Biochemist: The target is a MarR family DNA-binding transcriptional regulator from Bacteroidota: MAEKNKALLALELGRAVIEMRSRSRQFIQARIKEHKLNITYEMLEVLICLWDKDGINQQEIASRITKEKASMTYLIDNLVKRDLVKRMEDENDRRNNLIYLTSEGKNLQEKLFPWAMEMYTAASETLKAEDIIAATRLIRELSGNLKENLEPALF

The starting design is an 88-residue minibinder: MLDKLREIVEEIESLAEESGDNEDEDLISALQLVLNVLKNALSARKEKKEGVDTSEEVKEIEREFKSLSTISEKVDFLMDLIDEIEAL

Backbone model:
């Protein structure tokens, strides 16, 4: 039936997304190593969050990248040691530390953004923009459905 | 990086012209991503050179960008911002 077939197609899409993420991670990690940026990919995931929205608390970052609280504290500590982020006490809630980029943390985006664009330009050269837009919309919808419909049942 | 961002903004404008939809939400989201990169670049450069706090300037840039309703207006805004950052 159509719905049984849809689930199998969604599974195959999920496997394709995993493969794409693995290949993009590998490319970026090679650039990080080549240029000796002294950050891990996990630290980069935190920075990407903050480049999108600076001054958010540690729990919000953990939620966005689906990391455990203990792992997040370790990642933030290492970013602080590298002078890429800083913790600031929230004036309205002293127990709520906000995470901000330093000037060096902001400056890293100028290096990494061109590498990301190089990668995705090469990957998308033969694709139509409308197909990419449609795929993005579809993947975001599937991700949202997983969050809302299955998260408690799986854990 | 600034030359690449100009190319990206021009490509987004071309896509909007081809579709005839000057308020396409997906294209506006792409322009927002460009804005985020530019805000961070402006902040990093001014803070490094002049030691000034750019928090209020960045907030005003965000508010002004969001107040624009069309892709054409947002493109013009971003091109002006790119020129400003390049001159720093």
């Amino acid at each position: 039936m159509a719905e049984k077939n849809k689930a199998l197609l969604a599974l195959e899409l999920g496997r394709a997304v995993i493969e794409m993420r693995s290949r993009s991670r590998q490319f970026i990690q090679a650039r990080i190593k080549e240029h000796k940026l002294n950050i891990t990919y996990e630290m980069l995931e935190v920075l990407i969050c903050l480049w999108d929205k600076d001054g958010i608390n540690q729990q919000e970052i953990a939620s966005r990248i689906t990391k455990e609280k203990a792992s997040m504290t370790y990642l933030i500590d290492n970013l602080v040691k590298r002078d890429l982020v800083k913790r600031m006490e929230d004036e309205n809630d002293r127990r709520n530390n906000l995470i901000y980029l330093t000037s060096e943390g902001k400056n890293l985006q100028e290096k990494l953004f061109p590498w990301a664009m190089e990668m995705y330009t090469a990957a998308s050269e033969t694709l139509k923009a409308e197909d990419i837009i449609a795929a993005t919309r579809l993947i975001r919808e599937l991700s949202g459905n997983l969050k809302e419909n299955l998260e408690p049942a799986l854990f | 990086m600034l030359d690449k961002l100009r190319e990206i903004v021009e490509e987004i404008e071309s896509l909007a012209e081809e579709s005839g939809d000057n308020e396409d939400e997906d294209l506006i989201s792409a322009l927002q991503l460009v804005l985020n990169v530019l805000k961070n670049a402006l902040s990093a450069r001014k803070e490094k050179k002049e030691g000034v706090d750019t928090s209020e300037e960045v907030k005003e840039i965000e508010r002004e960008f969001k107040s624009l309703s069309t892709i054409s207006e947002k493109v013009d805004f971003l091109m002006d911002l790119i020129d400003e950052i390049e001159a720093l």

Where does it sit?

Structural biologist: On a mostly helical surface. Its first helix covers target Phe113 and Met117, while its second meets target Lys106, Gln109 and Glu110. All structures and outcomes here are computed, not measured. A mutant's replacements carry forward only if it beats the current lead.

Biochemist: Does L15M with E47R improve affinity?

Structural biologist: No, predicted affinity drops. Binder Glu47 hydrogen-bonds to target Ser103 and pairs with Lys106; arginine loses both bonds, merely resting against Ser103. Met15 also loosens the contact with target Ala129.

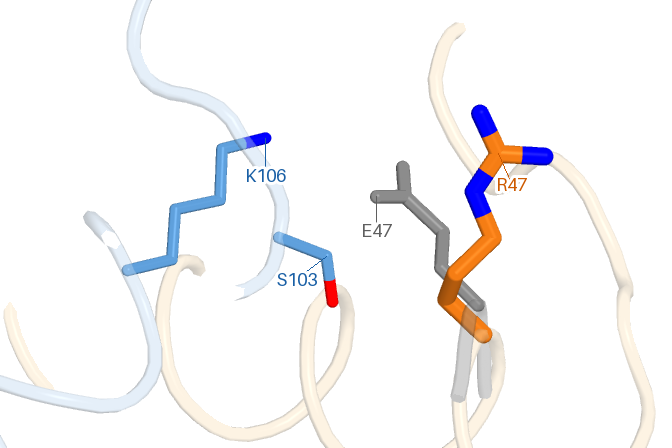
E47R, with the old side chain gray, the new one orange, and target Ser103 and Lys106 blue. Dashes in these pictures mark polar contacts in a single prediction; the text follows the consensus of the predictions, so the two can differ.

Biochemist: Would M1K with E47I be a gain or a loss?

Structural biologist: A predicted loss. Ile47 touches target Ser103 and Lys106 but cannot make glutamate's polar bonds. Lys1 gives up methionine's contact with target Phe113 and only grazes Glu110.

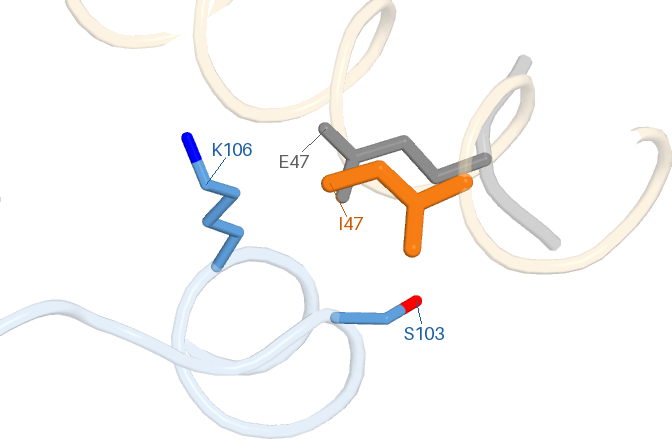
E47I beside target Ser103 and Lys106.

Biochemist: How would you categorise L15I with A44D?

Structural biologist: Affinity-reducing, in the model. Ile15 still meets target Ala129. Asp44 takes over binder Glu47's hydrogen bond to target Ser103, but puts a probably unfavorable negative charge near target Glu110.

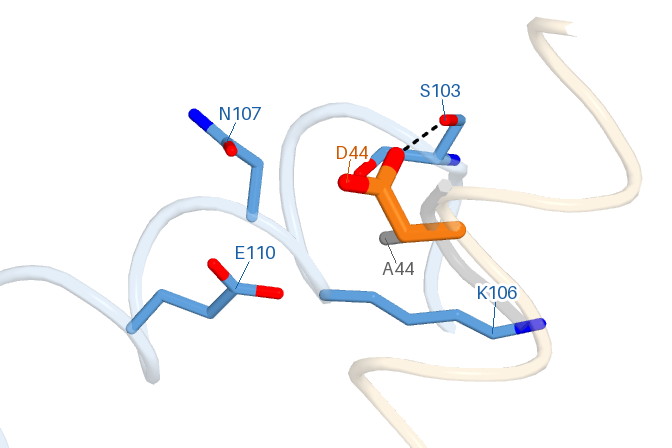
A44D among target Ser103, Lys106, Asn107 and Glu110.

Biochemist: Estimate whether L33S with A44K improves, impairs or maintains binding.

Structural biologist: It is predicted to impair it. Lys44 adds a salt bridge to target Glu110, but Ser33 loses leucine's light touch on target Phe113, and binder Ile8 and Val37 leave that ring too. Lost packing may outweigh the new charge pair.

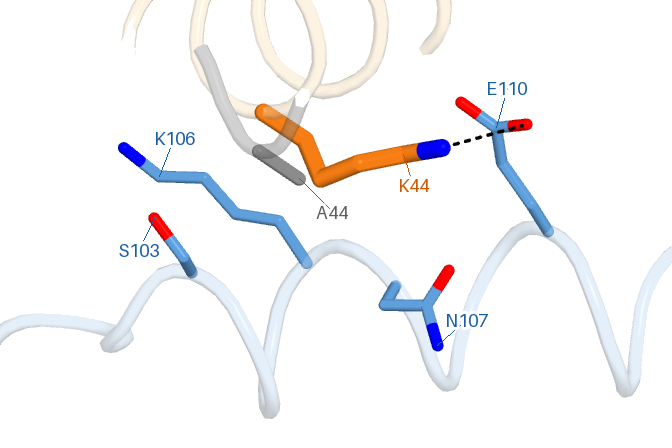
A44K among target Ser103, Lys106, Asn107 and Glu110.

Biochemist: Should N36K with S43Y bind worse than the current lead?

Structural biologist: Yes, far worse, by prediction. Binder Asn36 and Ser43 hydrogen-bond to target Asp52 and Lys106, respectively. The mutant cannot be placed reliably, so its contacts offer no explanation.

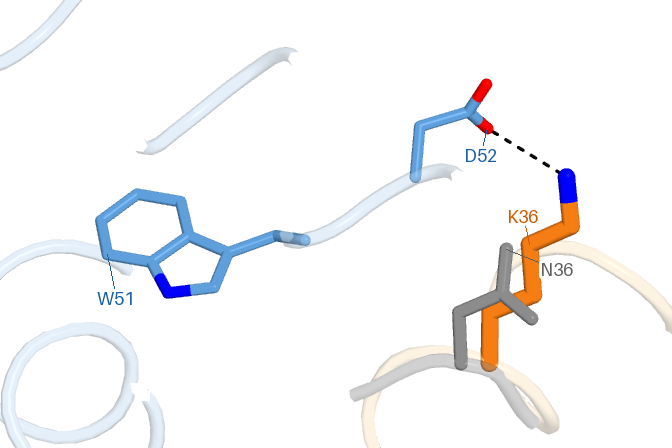
N36K near target Trp51 and Asp52.

Biochemist: Is L5W with N40Q expected to increase affinity?

Structural biologist: No; a large decrease is expected. Binder Leu5 lies against target Phe113, and Asn40 hydrogen-bonds to target Gln109 and the Trp51 backbone. Larger side chains may not fit, but the mutant's placement is uncertain.

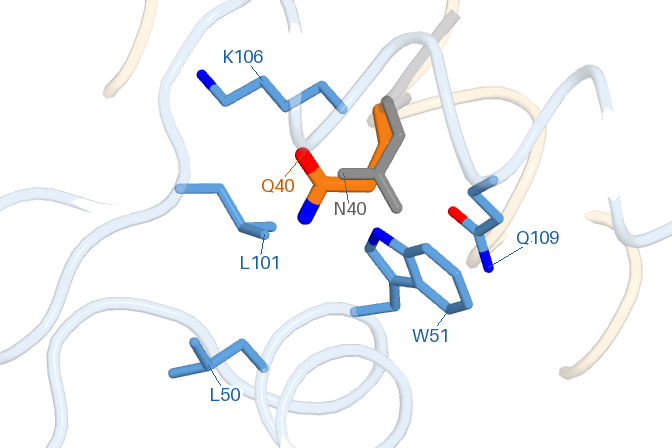
N40Q near target Trp51, Lys106 and Gln109.

Biochemist: Does I8V with E47D improve affinity?

Structural biologist: No, computed affinity is about steady. Val8 loses target Phe113 and only brushes Met117. Asp47 drops the salt bridge to target Lys106 but retains its charge and the Ser103 hydrogen bond, which may suffice. The starting design remains the current lead.

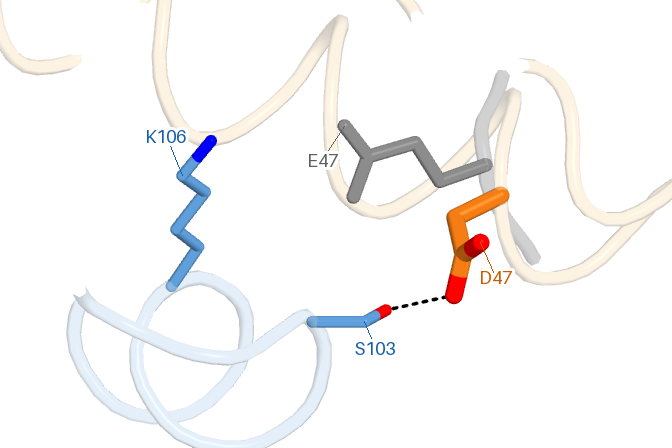
E47D beside target Ser103 and Lys106.

Biochemist: Is K4Q with L33F a gain or a loss?

Structural biologist: A predicted gain, making this the current lead. Unlike lysine, Gln4 settles against target Phe113 and Met117, which binder Ile8 relinquishes. Phe33 makes no lasting contact, while binder Ser29 gains a hydrogen bond to target Arg140. Either replacement could be responsible.

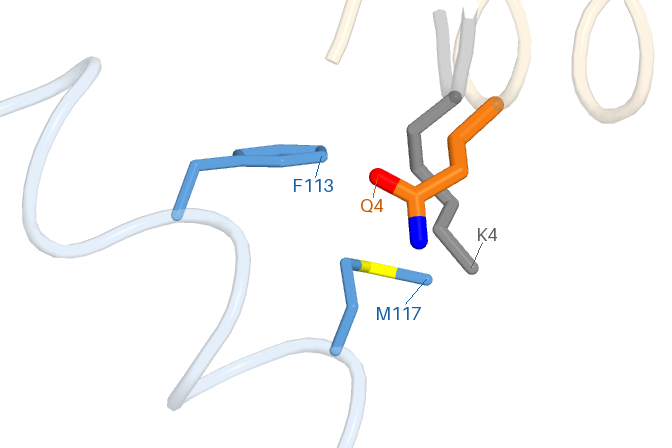
K4Q beside target Phe113 and Met117.

Biochemist: How would you categorise V37A with K66Q?

Structural biologist: Affinity-neutral, as modelled. Ala37 sheds most of valine's packing against target Gln109 and Phe113, perhaps offset by gains elsewhere, including binder Ile8 on target Met117. Neither residue at binder position 66 engages the target.

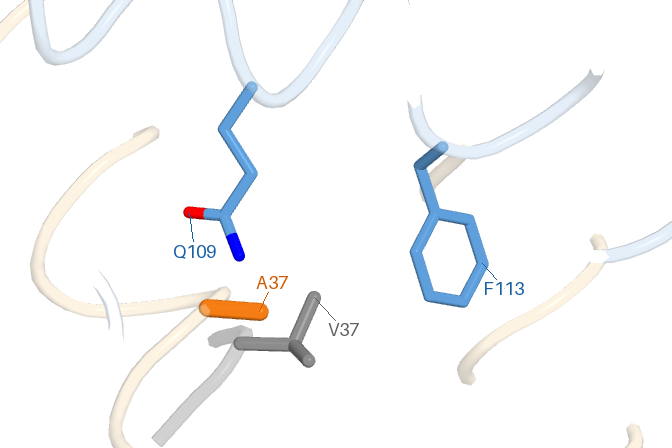
V37A beside target Gln109 and Phe113.

Biochemist: What is your estimate for V37A with N40Q?

Structural biologist: Predicted binding is severely impaired, with no dependable placement. Since V37A is tolerated in the previous mutant, suspicion falls on N40Q. One extra methylene could misalign the amide that bonds to target Trp51 and Gln109.

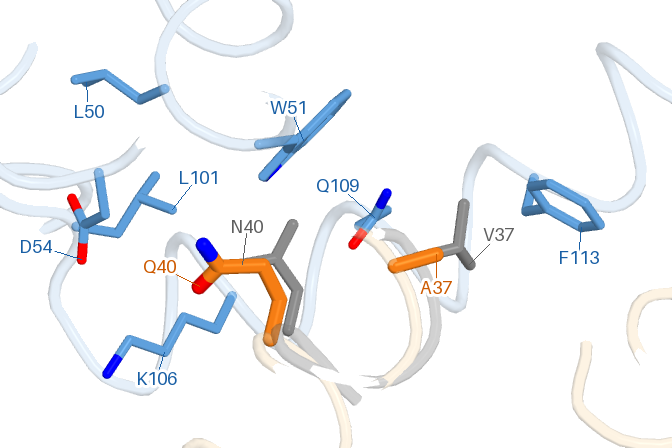
N40Q and V37A near target Trp51, Gln109 and Phe113.

Biochemist: Should L27I with E62D bind worse than the current lead?

Structural biologist: No, it is predicted to bind about the same. Binder residue 27 skims target Ile133 either way, and position 62, on the third helix, makes no stable contact before or after.

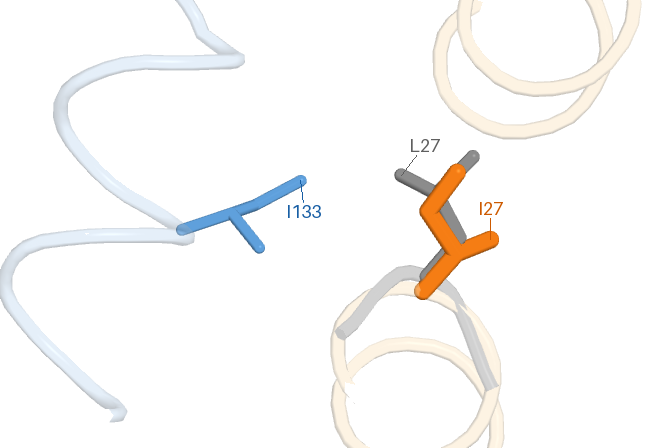
L27I beside target Ile133.

Biochemist: Is L27N with A44V expected to increase affinity?

Structural biologist: No; a decrease is expected. Val44 keeps alanine's contacts with target Lys106 and Asn107, while Asn27 leaves target Ile133. Binder Ser29 and Glu47 also lose their bonds to target Arg140 and Lys106, which may contribute.

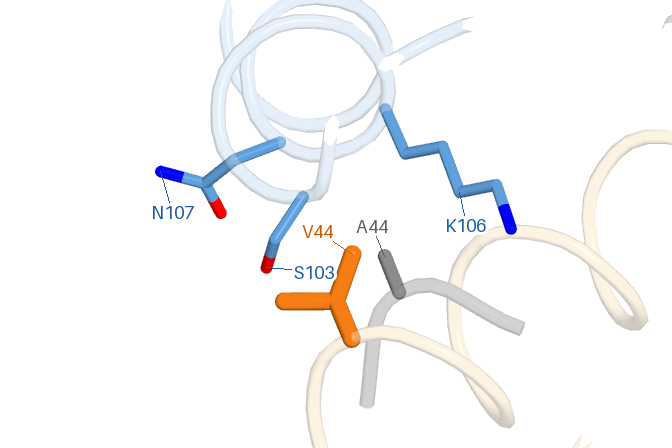
A44V among target Ser103, Lys106 and Asn107.

Biochemist: Does N36K with R45N improve affinity?

Structural biologist: No, predicted affinity drops. Lys36 exchanges a hydrogen bond for a salt bridge with target Asp52, while Asn45 makes the reverse exchange at target Glu110. Binder Val37 also leaves target Phe113. The new bridge apparently cannot cover these losses.

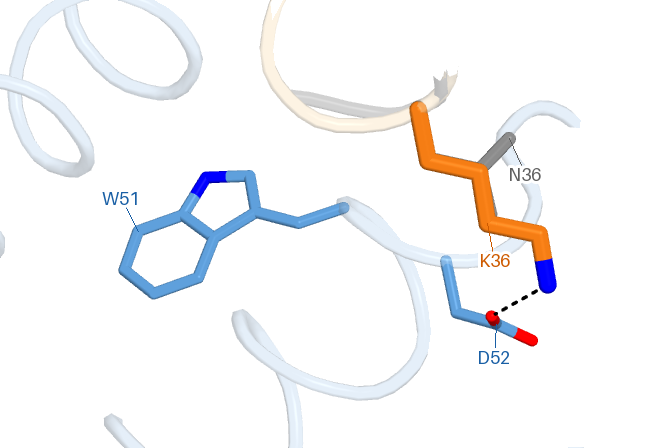
N36K near target Trp51 and Asp52.

Biochemist: Would A44L with K48R be a gain or a loss?

Structural biologist: A computed gain, and both join the current lead. Leu44 extends alanine's packing to target Ser103 and Glu110. Arg48 pairs with target Glu104 and touches Asn107, where lysine has no steady partner. Broader packing and complementary charge plausibly both help.

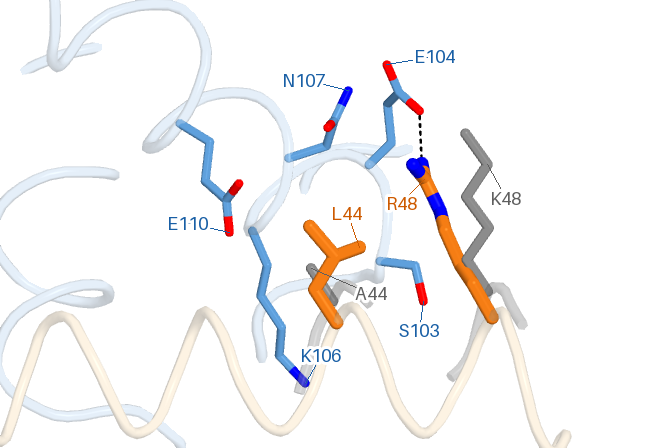
A44L and K48R among target Ser103, Glu104, Lys106, Asn107 and Glu110.

Biochemist: How would you categorise L44K with R48E?

Structural biologist: Affinity-reducing, by prediction. Lys44 and Glu48 hydrogen-bond to target Asn107 and Ser103, respectively, but that seems a poor trade for leucine's wider packing and arginine's bridge to target Glu104.

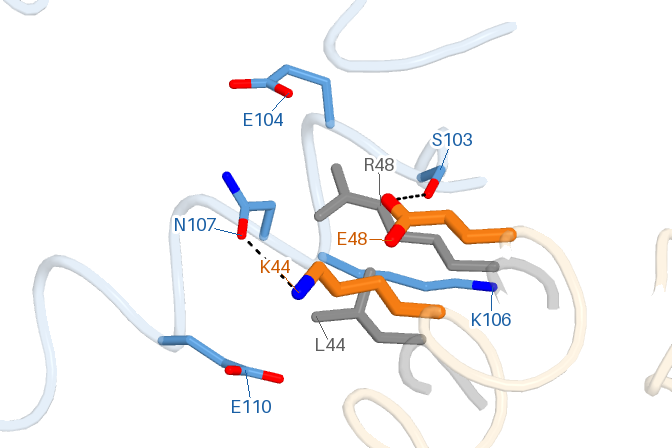
L44K and R48E among target Ser103, Glu104, Lys106, Asn107 and Glu110.

Biochemist: Estimate the effect of M1F with R45K.

Structural biologist: It likely impairs binding, the model says. Phe1 retains methionine's contacts with target Glu110 and Phe113, though binder Ile8 replaces Gln4 against target Phe113 and Met117. Lys45 loses the bridge to target Glu110, suggesting that arginine's reach matters beyond its charge.

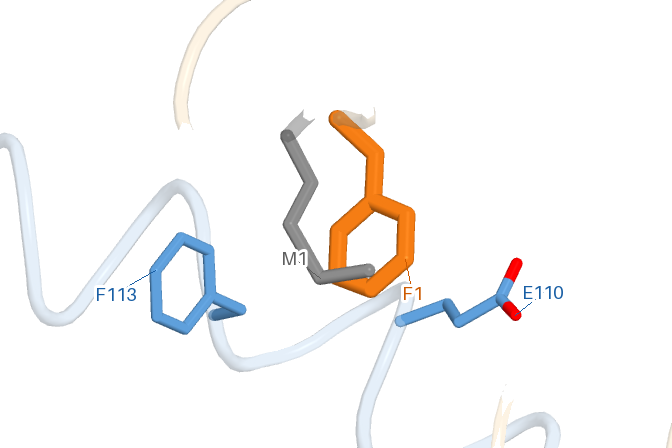
M1F beside target Glu110 and Phe113.

Biochemist: Should S29Y with A41N bind worse than the current lead?

Structural biologist: Yes, predicted binding is far worse. Tyr29 keeps serine's hydrogen bond to target Arg140 and adds packing; Asn41, like alanine, hardly meets target Glu110. Binder Met1 loses its Glu110 contact, but that scarcely explains so large a drop.

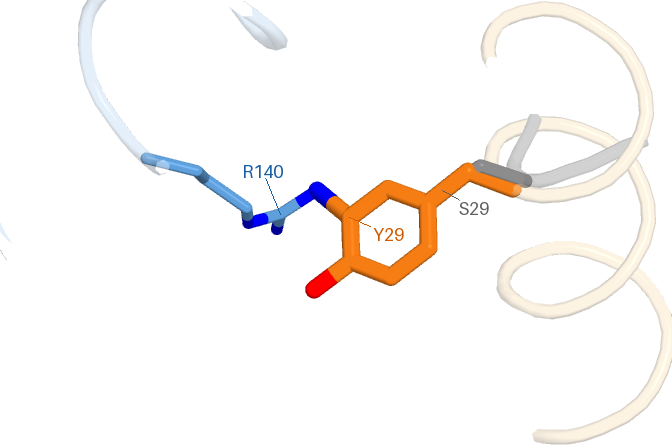
S29Y beside target Arg140.

Biochemist: Is E11F with D26E expected to increase affinity?

Structural biologist: Yes, an increase is expected, and both are kept. The longer Glu26 moves its salt bridge from target Arg137 to Arg140 and adds packing against Thr136. Phe11 meets target Ala129 as glutamate does, perhaps suiting that nonpolar residue better. Their contributions cannot be separated.

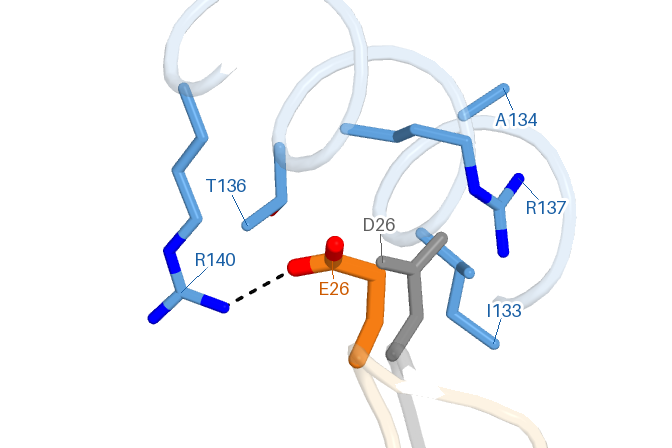
D26E among target Ile133, Thr136, Arg137 and Arg140.

Biochemist: Which design is best overall?

Structural biologist: The one carrying K4Q, E11F, D26E, L33F, A44L and K48R, with a confidently modelled interface and far better predicted binding than the start: MLDQLREIVEFIESLAEESGDNEDEELISALQFVLNVLKNALSLRKERKEGVDTSEEVKEIEREFKSLSTISEKVDFLMDLIDEIEAL

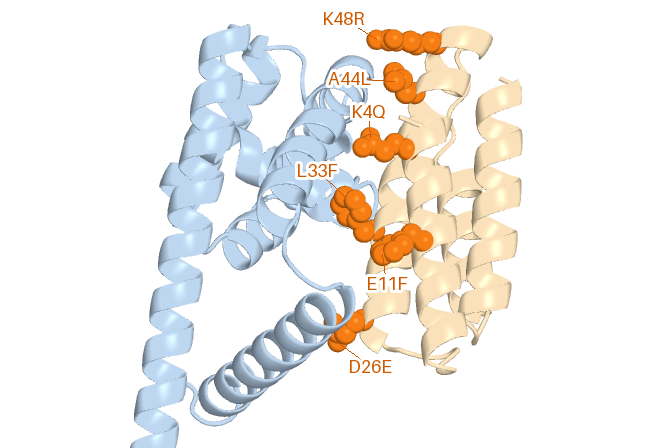
The final complex, with the target pale blue, the binder pale orange, and side chains differing from the start as orange spheres.

Biochemist: What does this target want from a binder?

Structural biologist: The predictions favor covering target Phe113 and Met117 with binder Met1, Gln4, Leu5, Ile8 and Phe33, plus nonpolar packing from Phe11, Leu15 and Leu44. They favor a short amide at binder position 40 and complementary charges: Glu26, Arg45, Glu47 and Arg48 opposite target Arg140, Glu110, Lys106 and Glu104, respectively.

They argue against glutamine at binder position 40, charge at 44, and losing the acid at 47 or the arginine at 45. Tyrosine at 29 or 43 also warrants caution. Because the replacements come in pairs, these individual preferences remain inferences.